The target is the copper chaperone PCu(A)C.

Target sequence: MKSAALPLLLAGLLLAGGAHANDAAHIRASHAWIRVLPGALPAGAYVTLENDGNQPVALRGASSSVYAEVMLHRSSREGGVSRMAMVDALNVPAHGKAELAPAGYHLMLMRPHAPVKPGDTVTLTLQFGDGSTLATDFVARPANAMDAGDDHATPAMDHDAMPHGH

Starting minibinder sequence: EVLGATALDDVDAFLVRRGGRFYAVAVNLDTDEVVTEEFDGNTARVTLADGRTFTATRDPDDLSQLALRQN

Co-folded model of the target and the binder:
Amino acid sequence: MKSAALPLLLAGLLLAGGAHANDAAHIRASHAWIRVLPGALPAGAYVTLENDGNQPVALRGASSSVYAEVMLHRSSREGGVSRMAMVDALNVPAHGKAELAPAGYHLMLMRPHAPVKPGDTVTLTLQFGDGSTLATDFVARPANAMDAGDDHATPAMDHDAMPHGH
Amino acid sequence: EVLGATALDDVDAFLVRRGGRFYAVAVNLDTDEVVTEEFDGNTARVTLADGRTFTATRDPDDLSQLALRQN
């Protein structure tokens, strides 16, 4: 009739579900790009993170073999004043997404070990709240870029870019 | 050493410490123009070639903070 085994099975199921969470395993990265500036000025890195898990995932930072220092920042603008501050984390909601973009959150990349030019690929190792990581390839773009420049962007090969003298 | 950064419209700005002195470095993203001005106390005024002027403000109690406004 009644059984202590039913409560134990429910408890076991709950433990199994929680004990195996790996933050990075639930994250898919897309539209990853780096905006490079003249000289050795810091670069900005941007990416869209999607979380297919049942719990929020925190992005804490990143590391790179190309840049000596990487910091997570957030931009804000109030009353015509622009500010940027280092933050501890960016939360990616359960069954949701978060976007690192120039007007919001981004990774600031400092002191490259070698020059990074538009078109170069740089791997960043994203670091999450539970210590798990996700390696993601970022494509470097020029200072005036506004996005990743992927298939949804206007092609660089329009008529104005190719025709002689027209 | 870059301590802080911010962006306003098409201008990126950085707080740089070099030789114990502080500088605002502004980049016009459309032209790649770079302008460097030493801070006078907690403010620096930057003038770009297009005539726009900006005030950068640093926080002596938080070296990671940089604010930027257009004058």

All structures and binding effects described here are computed predictions, and none has been verified by measurement.

The first variant carries A7S. The binder's Ala7, on strand 1, hydrogen bonds through its backbone to the target's Ser82. The predicted result is probably no real difference in affinity, so the starting design remains the parent. Ser7 makes the same bond, which needs no particular side chain, and the added hydroxyl appears to contribute little.

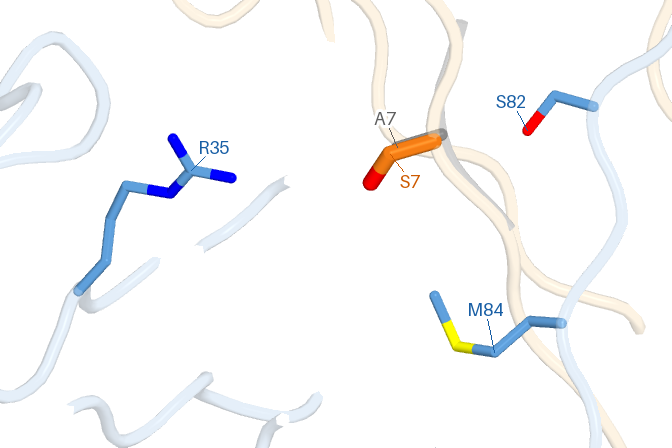
A7S, with the old side chain in gray, the new one in orange, and the target's Arg35, Ser82 and Met84 in blue. The close-ups each come from a single predicted structure, whose polar contacts are dashed; the description keeps to bonds found in a majority of the models.

D9P replaces Asp9, a binder loop residue that forms a salt bridge with the target's Arg77. The mutant is expected to bind about as well as the parent, and Asp9 stays. Proline gives up the charge pair and only grazes Arg77. The salt bridge therefore seems to be worth little, as is common when water competes for both charges.

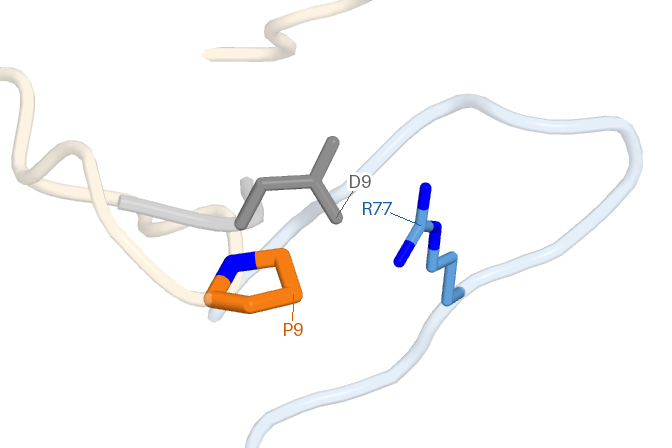
D9P beside the target's Arg77.

L68M falls on strand 7 of the binder, where Leu68 shares a backbone-to-backbone hydrogen bond with the target's Ser82. With this change, predicted binding improves, and the variant becomes the parent. Met68 keeps that bond and adds another from its backbone to Ser82. Neither involves the methionine side chain, so the benefit may be indirect, with a flexible, unbranched residue letting the strand settle against the target.

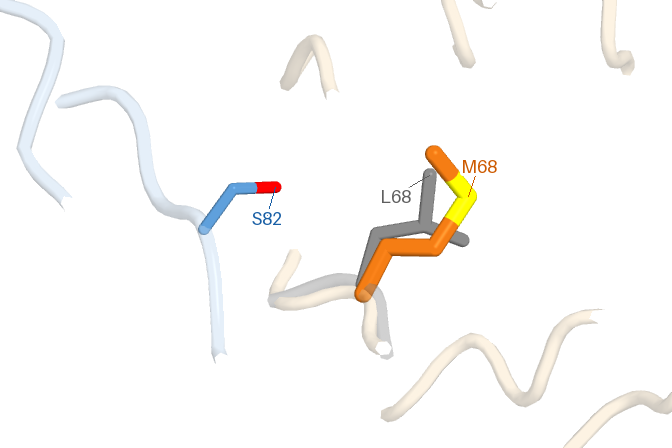
L68M with the target's Ser82.

The D32S variant alters strand 4, where the binder's Asp32 rests against the target's Pro38. It is modelled as a stronger binder than the parent and is carried forward. Ser32 only brushes the target's Pro38 and Ala143, and the binder's Asp12 loses its packing against the target's Leu37. Reduced contact does not itself explain a gain, but it may help to remove a carboxylate from a nonpolar surface, where it is poorly hydrated.

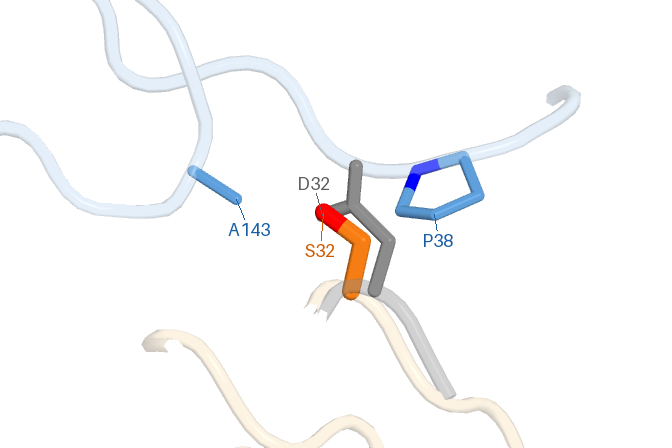
D32S near the target's Pro38 and Ala143.

A49S adds a hydroxyl to Ala49, a binder loop residue with no consistent contact with the target. The prediction reads as no real change in affinity, and the parent keeps alanine. Ser49 does not engage the target either, which probably accounts for the indifference.

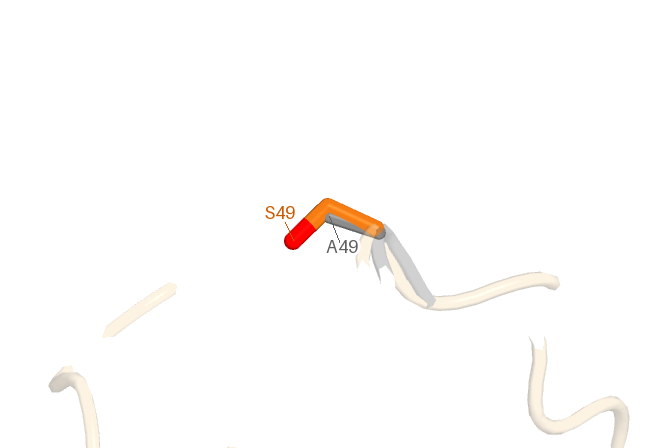
A49S, with no target residue near enough to be drawn.

S32W puts tryptophan in place of the binder's Ser32, which lightly touches the target's Pro38 and Ala143. This mutant is expected to bind far less tightly than the parent and is dropped. Trp32 does pack against both residues, but the binder's Val27 comes off the target's Leu37, and its Met68 loses the extra bond to the target's Ser82. The bulky ring seems to make its contacts by displacing the rest of the binder.

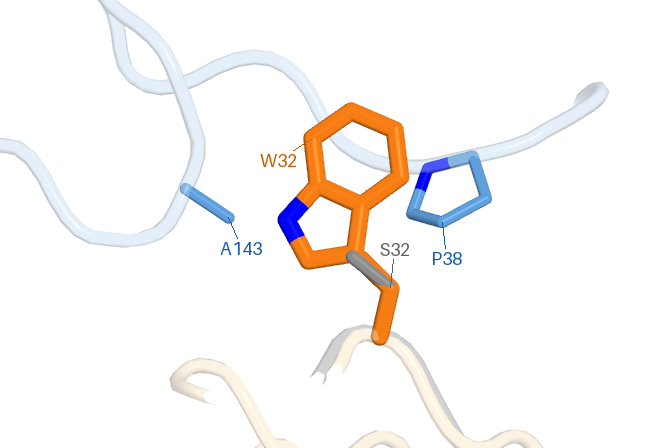
S32W with the target's Pro38 and Ala143, the parent binder superimposed on the new pose.

A7V returns to the binder's Ala7, whose backbone bonds to the target's Ser82. With valine here, computed binding weakens, so alanine is retained. The bond survives, and the binder's Ala5 and Leu29 pick up contacts with the target's Met84 and Arg35, respectively, while its Met68 loses the extra bond to Ser82. Since serine is tolerated, the likely problem is the width of valine's branched side chain, which may shift how strand 1 sits.

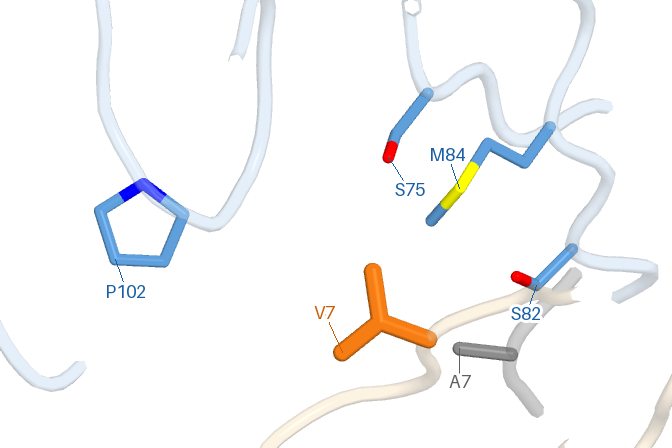
A7V among the target's Ser75, Ser82, Met84 and Pro102.

The L29I variant changes a binder loop. In the parent, Leu29 lies against the target's Ala143 and makes a backbone-to-backbone hydrogen bond with its Asn144. The variant is predicted to be the weaker binder and is set aside. Ile29 keeps the bond but trades Ala143 for the target's Arg35, and the binder's Asp12 regains contact with the target's Leu37. Moving the branch point toward the backbone apparently spoils the fit against Ala143, even though size and hydrophobicity hardly change.

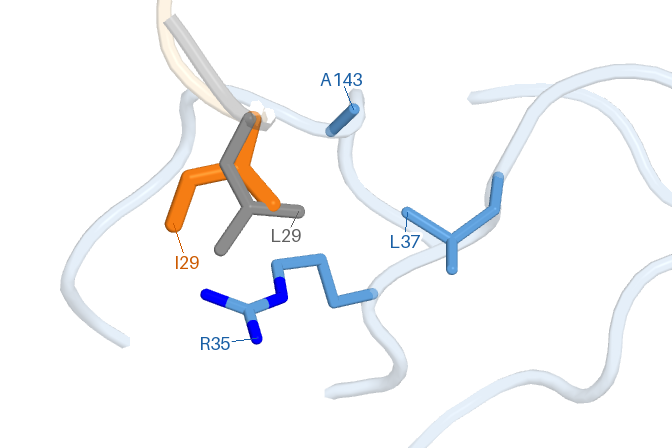
L29I with the target's Arg35, Leu37 and Ala143.

F14L removes the aromatic ring of Phe14, on binder strand 2, which nestles against the target's Leu37, Leu41 and Pro42. The prediction points to a large loss in affinity, and Phe14 stays. Leu14 reaches Leu41 and Pro42 but no longer Leu37. Strand 1 also rearranges: the binder's Val2, Ala5 and Thr6 find the target's Met108, His106 and Ser75, respectively, while Thr6 and the binder's Met68 each lose a bond to the target's Ser82. The broad ring probably positions the binder by spanning this whole hydrophobic patch.

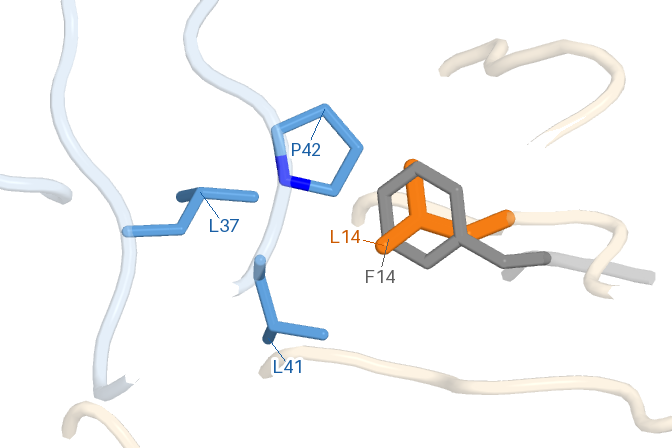
F14L against the target's Leu37, Leu41 and Pro42.

V2S and L8K come together on strand 1. The binder's Val2 contacts the target's Pro42 and Met110, and its Leu8 lies along the target's Arg77 and Ser82. The double mutant is expected to bind much more weakly than the parent, and neither change is kept. Ser2 retains only Pro42, while Lys8 puts a positive charge near Arg77. The binder's Ala5 leaves the target's Met108, its Thr6 bonds differently, and its Gln65 and Leu66 gain contacts with the target's Ala85 and Met84. Lost hydrophobic packing and charge repulsion are both plausible causes, and this variant cannot separate them.

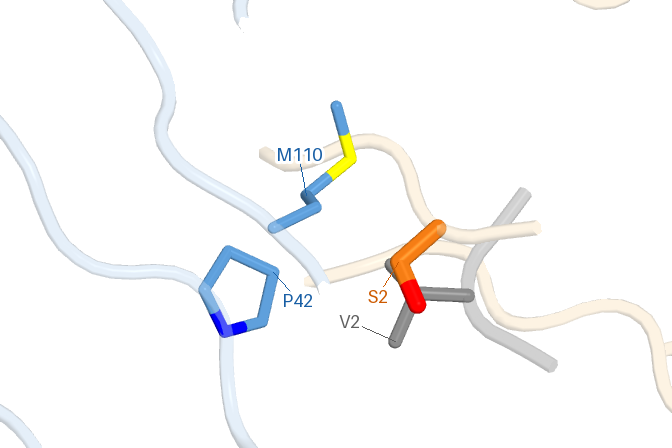
V2S with the target's Pro42 and Met110.

T6V swaps a hydroxyl for a methyl on strand 1. The binder's Thr6 hydrogen bonds to the side chain of the target's Ser82 and to the backbone of Ser82 and Arg83, and it also leans on Arg83. With T6V, predicted binding holds steady, and the parent is unchanged. Val6 packs against both residues, and the binder's Leu29 gains the target's Arg35. Nonpolar contact may offset the missing polar bonds. The binder's Met68 also loses its extra bond to Ser82, so that bond alone is unlikely to decide an outcome.

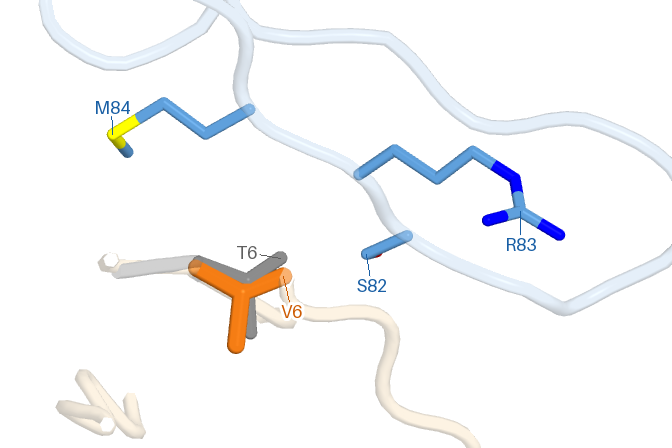
T6V alongside the target's Ser82, Arg83 and Met84.

The A67I variant enlarges Ala67, on binder strand 7, which touches the target's Arg83. It is computed to be a weaker binder than the parent and goes no further. Ile67 contacts both Arg83 and the target's Val81, but the binder's Arg69 loses its own contact with Val81, and its Met68 loses the extra bond to the target's Ser82. The larger side chain may crowd its neighbours away from the target strand.

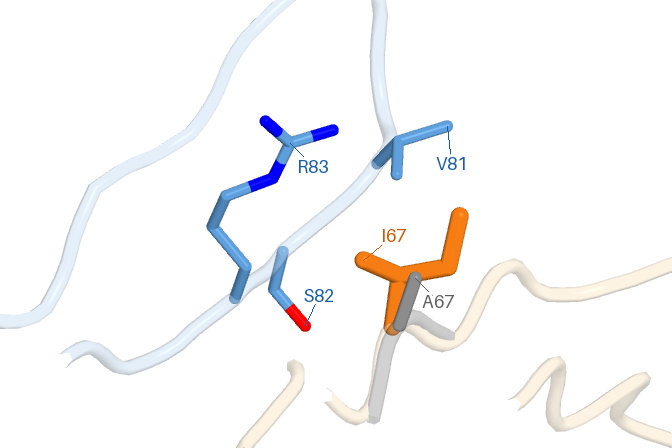
A67I with the target's Val81, Ser82 and Arg83.

D12N and D30L each remove a negative charge from the binder. Asp12, on strand 2, only skims the target's Arg35 and Leu37, and Asp30, in a loop, just reaches the target's Asn144. The prediction for the pair is a gain in affinity, and both pass into the parent. Asn12 and Leu30 remain marginal contacts of Leu37 and Asn144, respectively, but the binder's Leu29 now packs against Arg35 as well as the target's Ala143. Shedding charge at the rim may let this loop sit closer, though neither change can be credited alone.

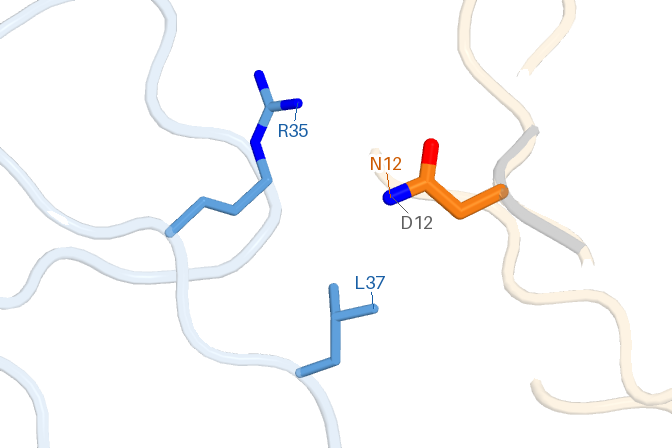
D12N near the target's Arg35 and Leu37.

V2W places a tryptophan on strand 1, where the binder's Val2 sits against the target's Pro42 and Met110. The mutant is predicted to bind far less tightly than the parent, so valine remains. Trp2 contacts the target's Leu41 and Pro42 but not Met110, and the binder's Met68 loses its extra bond to the target's Ser82. Serine also misses Met110, which suggests that this site suits a compact hydrophobic side chain.

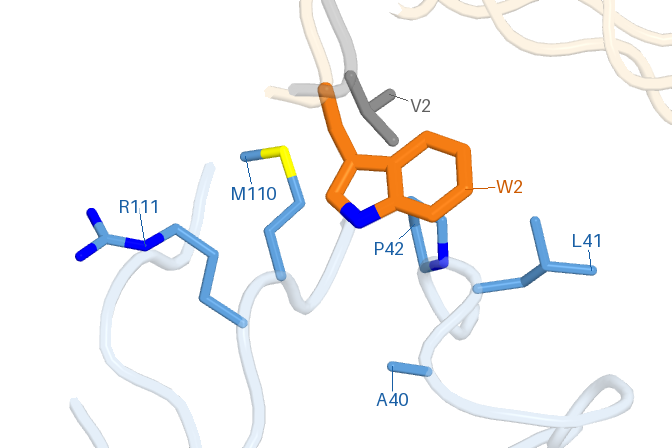
V2W among the target's Ala40, Leu41, Pro42, Met110 and Arg111.

F14V and L29Y are made together. The binder's Phe14 covers the target's Leu37, Leu41 and Pro42, while its Leu29 contacts the target's Arg35 and Ala143 and bonds to the backbone of Asn144. With these changes, predicted binding weakens sharply, and both are discarded. The variant cannot be placed reliably on the target, so there are no new contacts to interpret. The earlier F14L and L29I results suggest that either position could contribute.

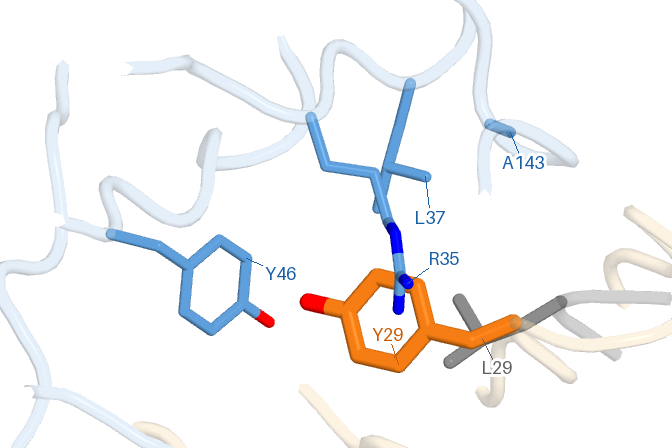
L29Y with the target's Arg35, Leu37, Tyr46 and Ala143.

The next variant combines L29M and M68I. The binder's Leu29 engages the target's Arg35, Ala143 and Asn144, and its Met68 bonds through the backbone to the target's Ser82. This variant is modelled as by far the weaker binder, and the parent stands. Met29 keeps Arg35 and the Asn144 bond but loses Ala143, and Ile68 keeps only the backbone-to-backbone bond. The binder's Asn12 gains packing against the target's Leu37. Either change may be responsible, although the loss of Ala143 echoes L29I.

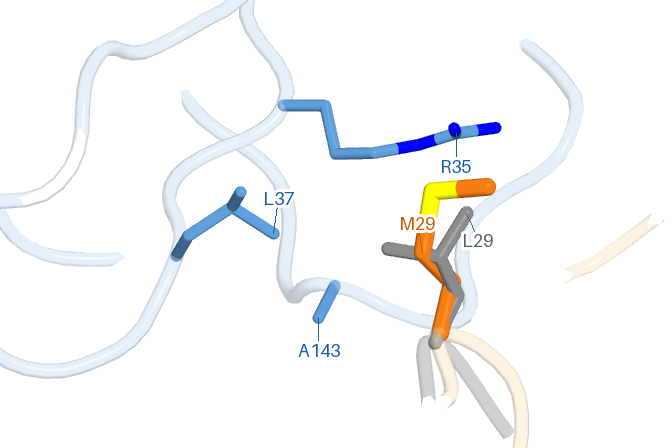
L29M with the target's Arg35, Leu37 and Ala143.

A5R and F14Y alter binder strands 1 and 2. Ala5 touches the target's Met108, and Phe14 spans the target's Leu37, Leu41 and Pro42. The prediction indicates a large drop in affinity, and neither change is adopted. Arg5 keeps Met108 and both packs against and hydrogen bonds to the target's His106, but it comes close to the positive charge of the target's Arg35. Tyr14 preserves the ring's contacts, while the binder's Val27 loses Leu37 and its Met68 loses the extra bond to the target's Ser82. Repulsion at Arg35, a hydroxyl in a nonpolar patch, or both could explain the result.

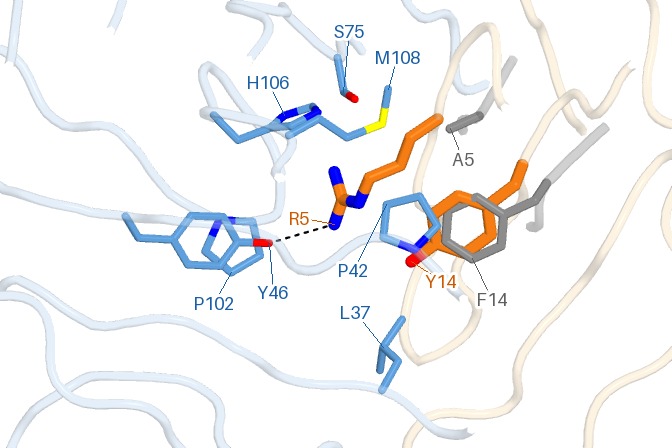
A5R and F14Y with the target's Leu37, Pro42, Tyr46, Ser75, Pro102, His106 and Met108.

L29E introduces a negative charge where the binder's Leu29 packs against the target's Arg35 and Ala143 and bonds to its Asn144. The mutant is expected to bind much less tightly than the parent, and leucine is kept. Glu29 still lies against Arg35 and forms a salt bridge with it, but the Ala143 contact and the backbone bond to Asn144 both disappear. A charge pair seems a poor substitute for the nonpolar fit that holds this loop in place.

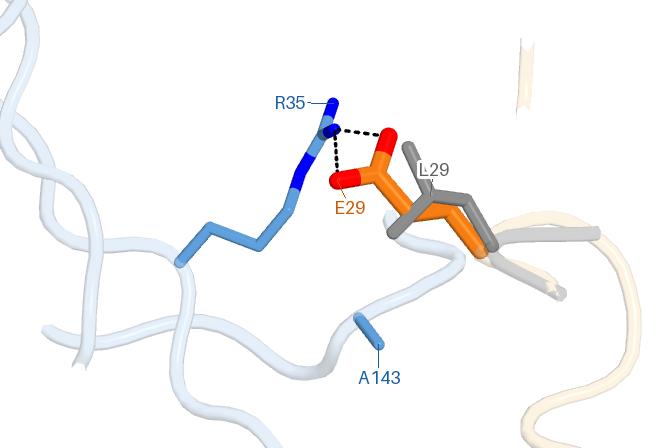
L29E with the target's Arg35 and Ala143, the parent binder superimposed on the new pose.

M68Y puts an aromatic ring on strand 7, where the binder's Met68 hydrogen bonds through its backbone to the target's Ser82. With tyrosine, computed binding weakens greatly, so methionine stays. Tyr68 retains the backbone-to-backbone bond and loses the extra one. T6V loses the same bond without penalty, so the contacts do not explain a drop this large. The rigid ring may simply fit poorly where methionine can bend.

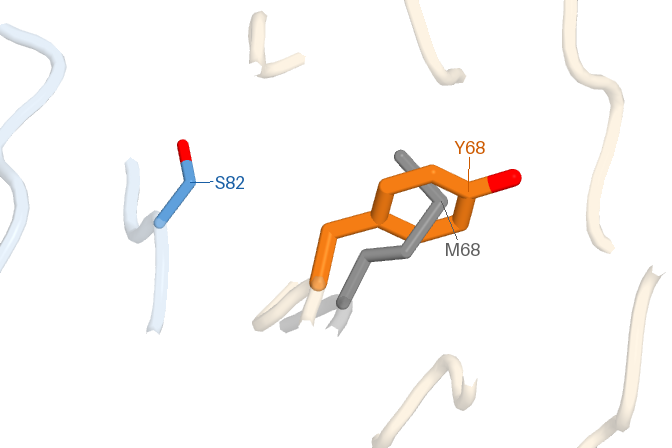
M68Y with the target's Ser82.

The best design overall carries L68M, D32S, D12N and D30L. It is predicted to bind far better than the starting design, and its interface is modelled with confidence.

Final sequence: EVLGATALDDVNAFLVRRGGRFYAVAVNLLTSEVVTEEFDGNTARVTLADGRTFTATRDPDDLSQLAMRQN

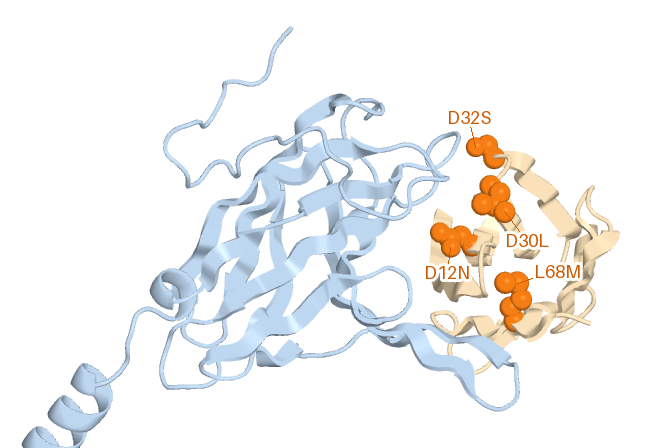
The final complex, with the target in pale blue, the binder in pale orange, and side chains that differ from the start as orange spheres.

The predictions favor a binder that covers the target's hydrophobic loop at Leu37, Pro38, Leu41 and Pro42 with closely fitted nonpolar side chains. The binder's Phe14 is central, and leucine is a poor replacement for its ring. Its Val25, Val27 and Val34, which were not varied, complete the patch, and a compact Val2 bridges the target's Pro42 and Met110. Binder position 29 does best with leucine, which reaches both Arg35 and Ala143 on the target while its backbone bonds to Asn144.

Along the target strand from Val81 to Arg83, the predictions favor hydrogen bonding to Ser82 from binder strands 1 and 7, with small residues at positions 7 and 67 and methionine at 68. Binder position 6 accepts threonine or valine, and the salt bridge from position 9 appears dispensable. At the binder's rim, the preference is for a small, neutral residue at 32 and for uncharged residues at 12 and 30, which were tested only as a pair.

The predictions argue against tryptophan at binder positions 2 and 32, branched side chains at 7 and 67, a ring at 68, and giving up Leu29 for a salt bridge. Positive charges near the target's Arg35 and Arg77 also look unfavorable, though that evidence comes only from paired changes. On this target, a new local contact is not expected to help if it disturbs the fit elsewhere.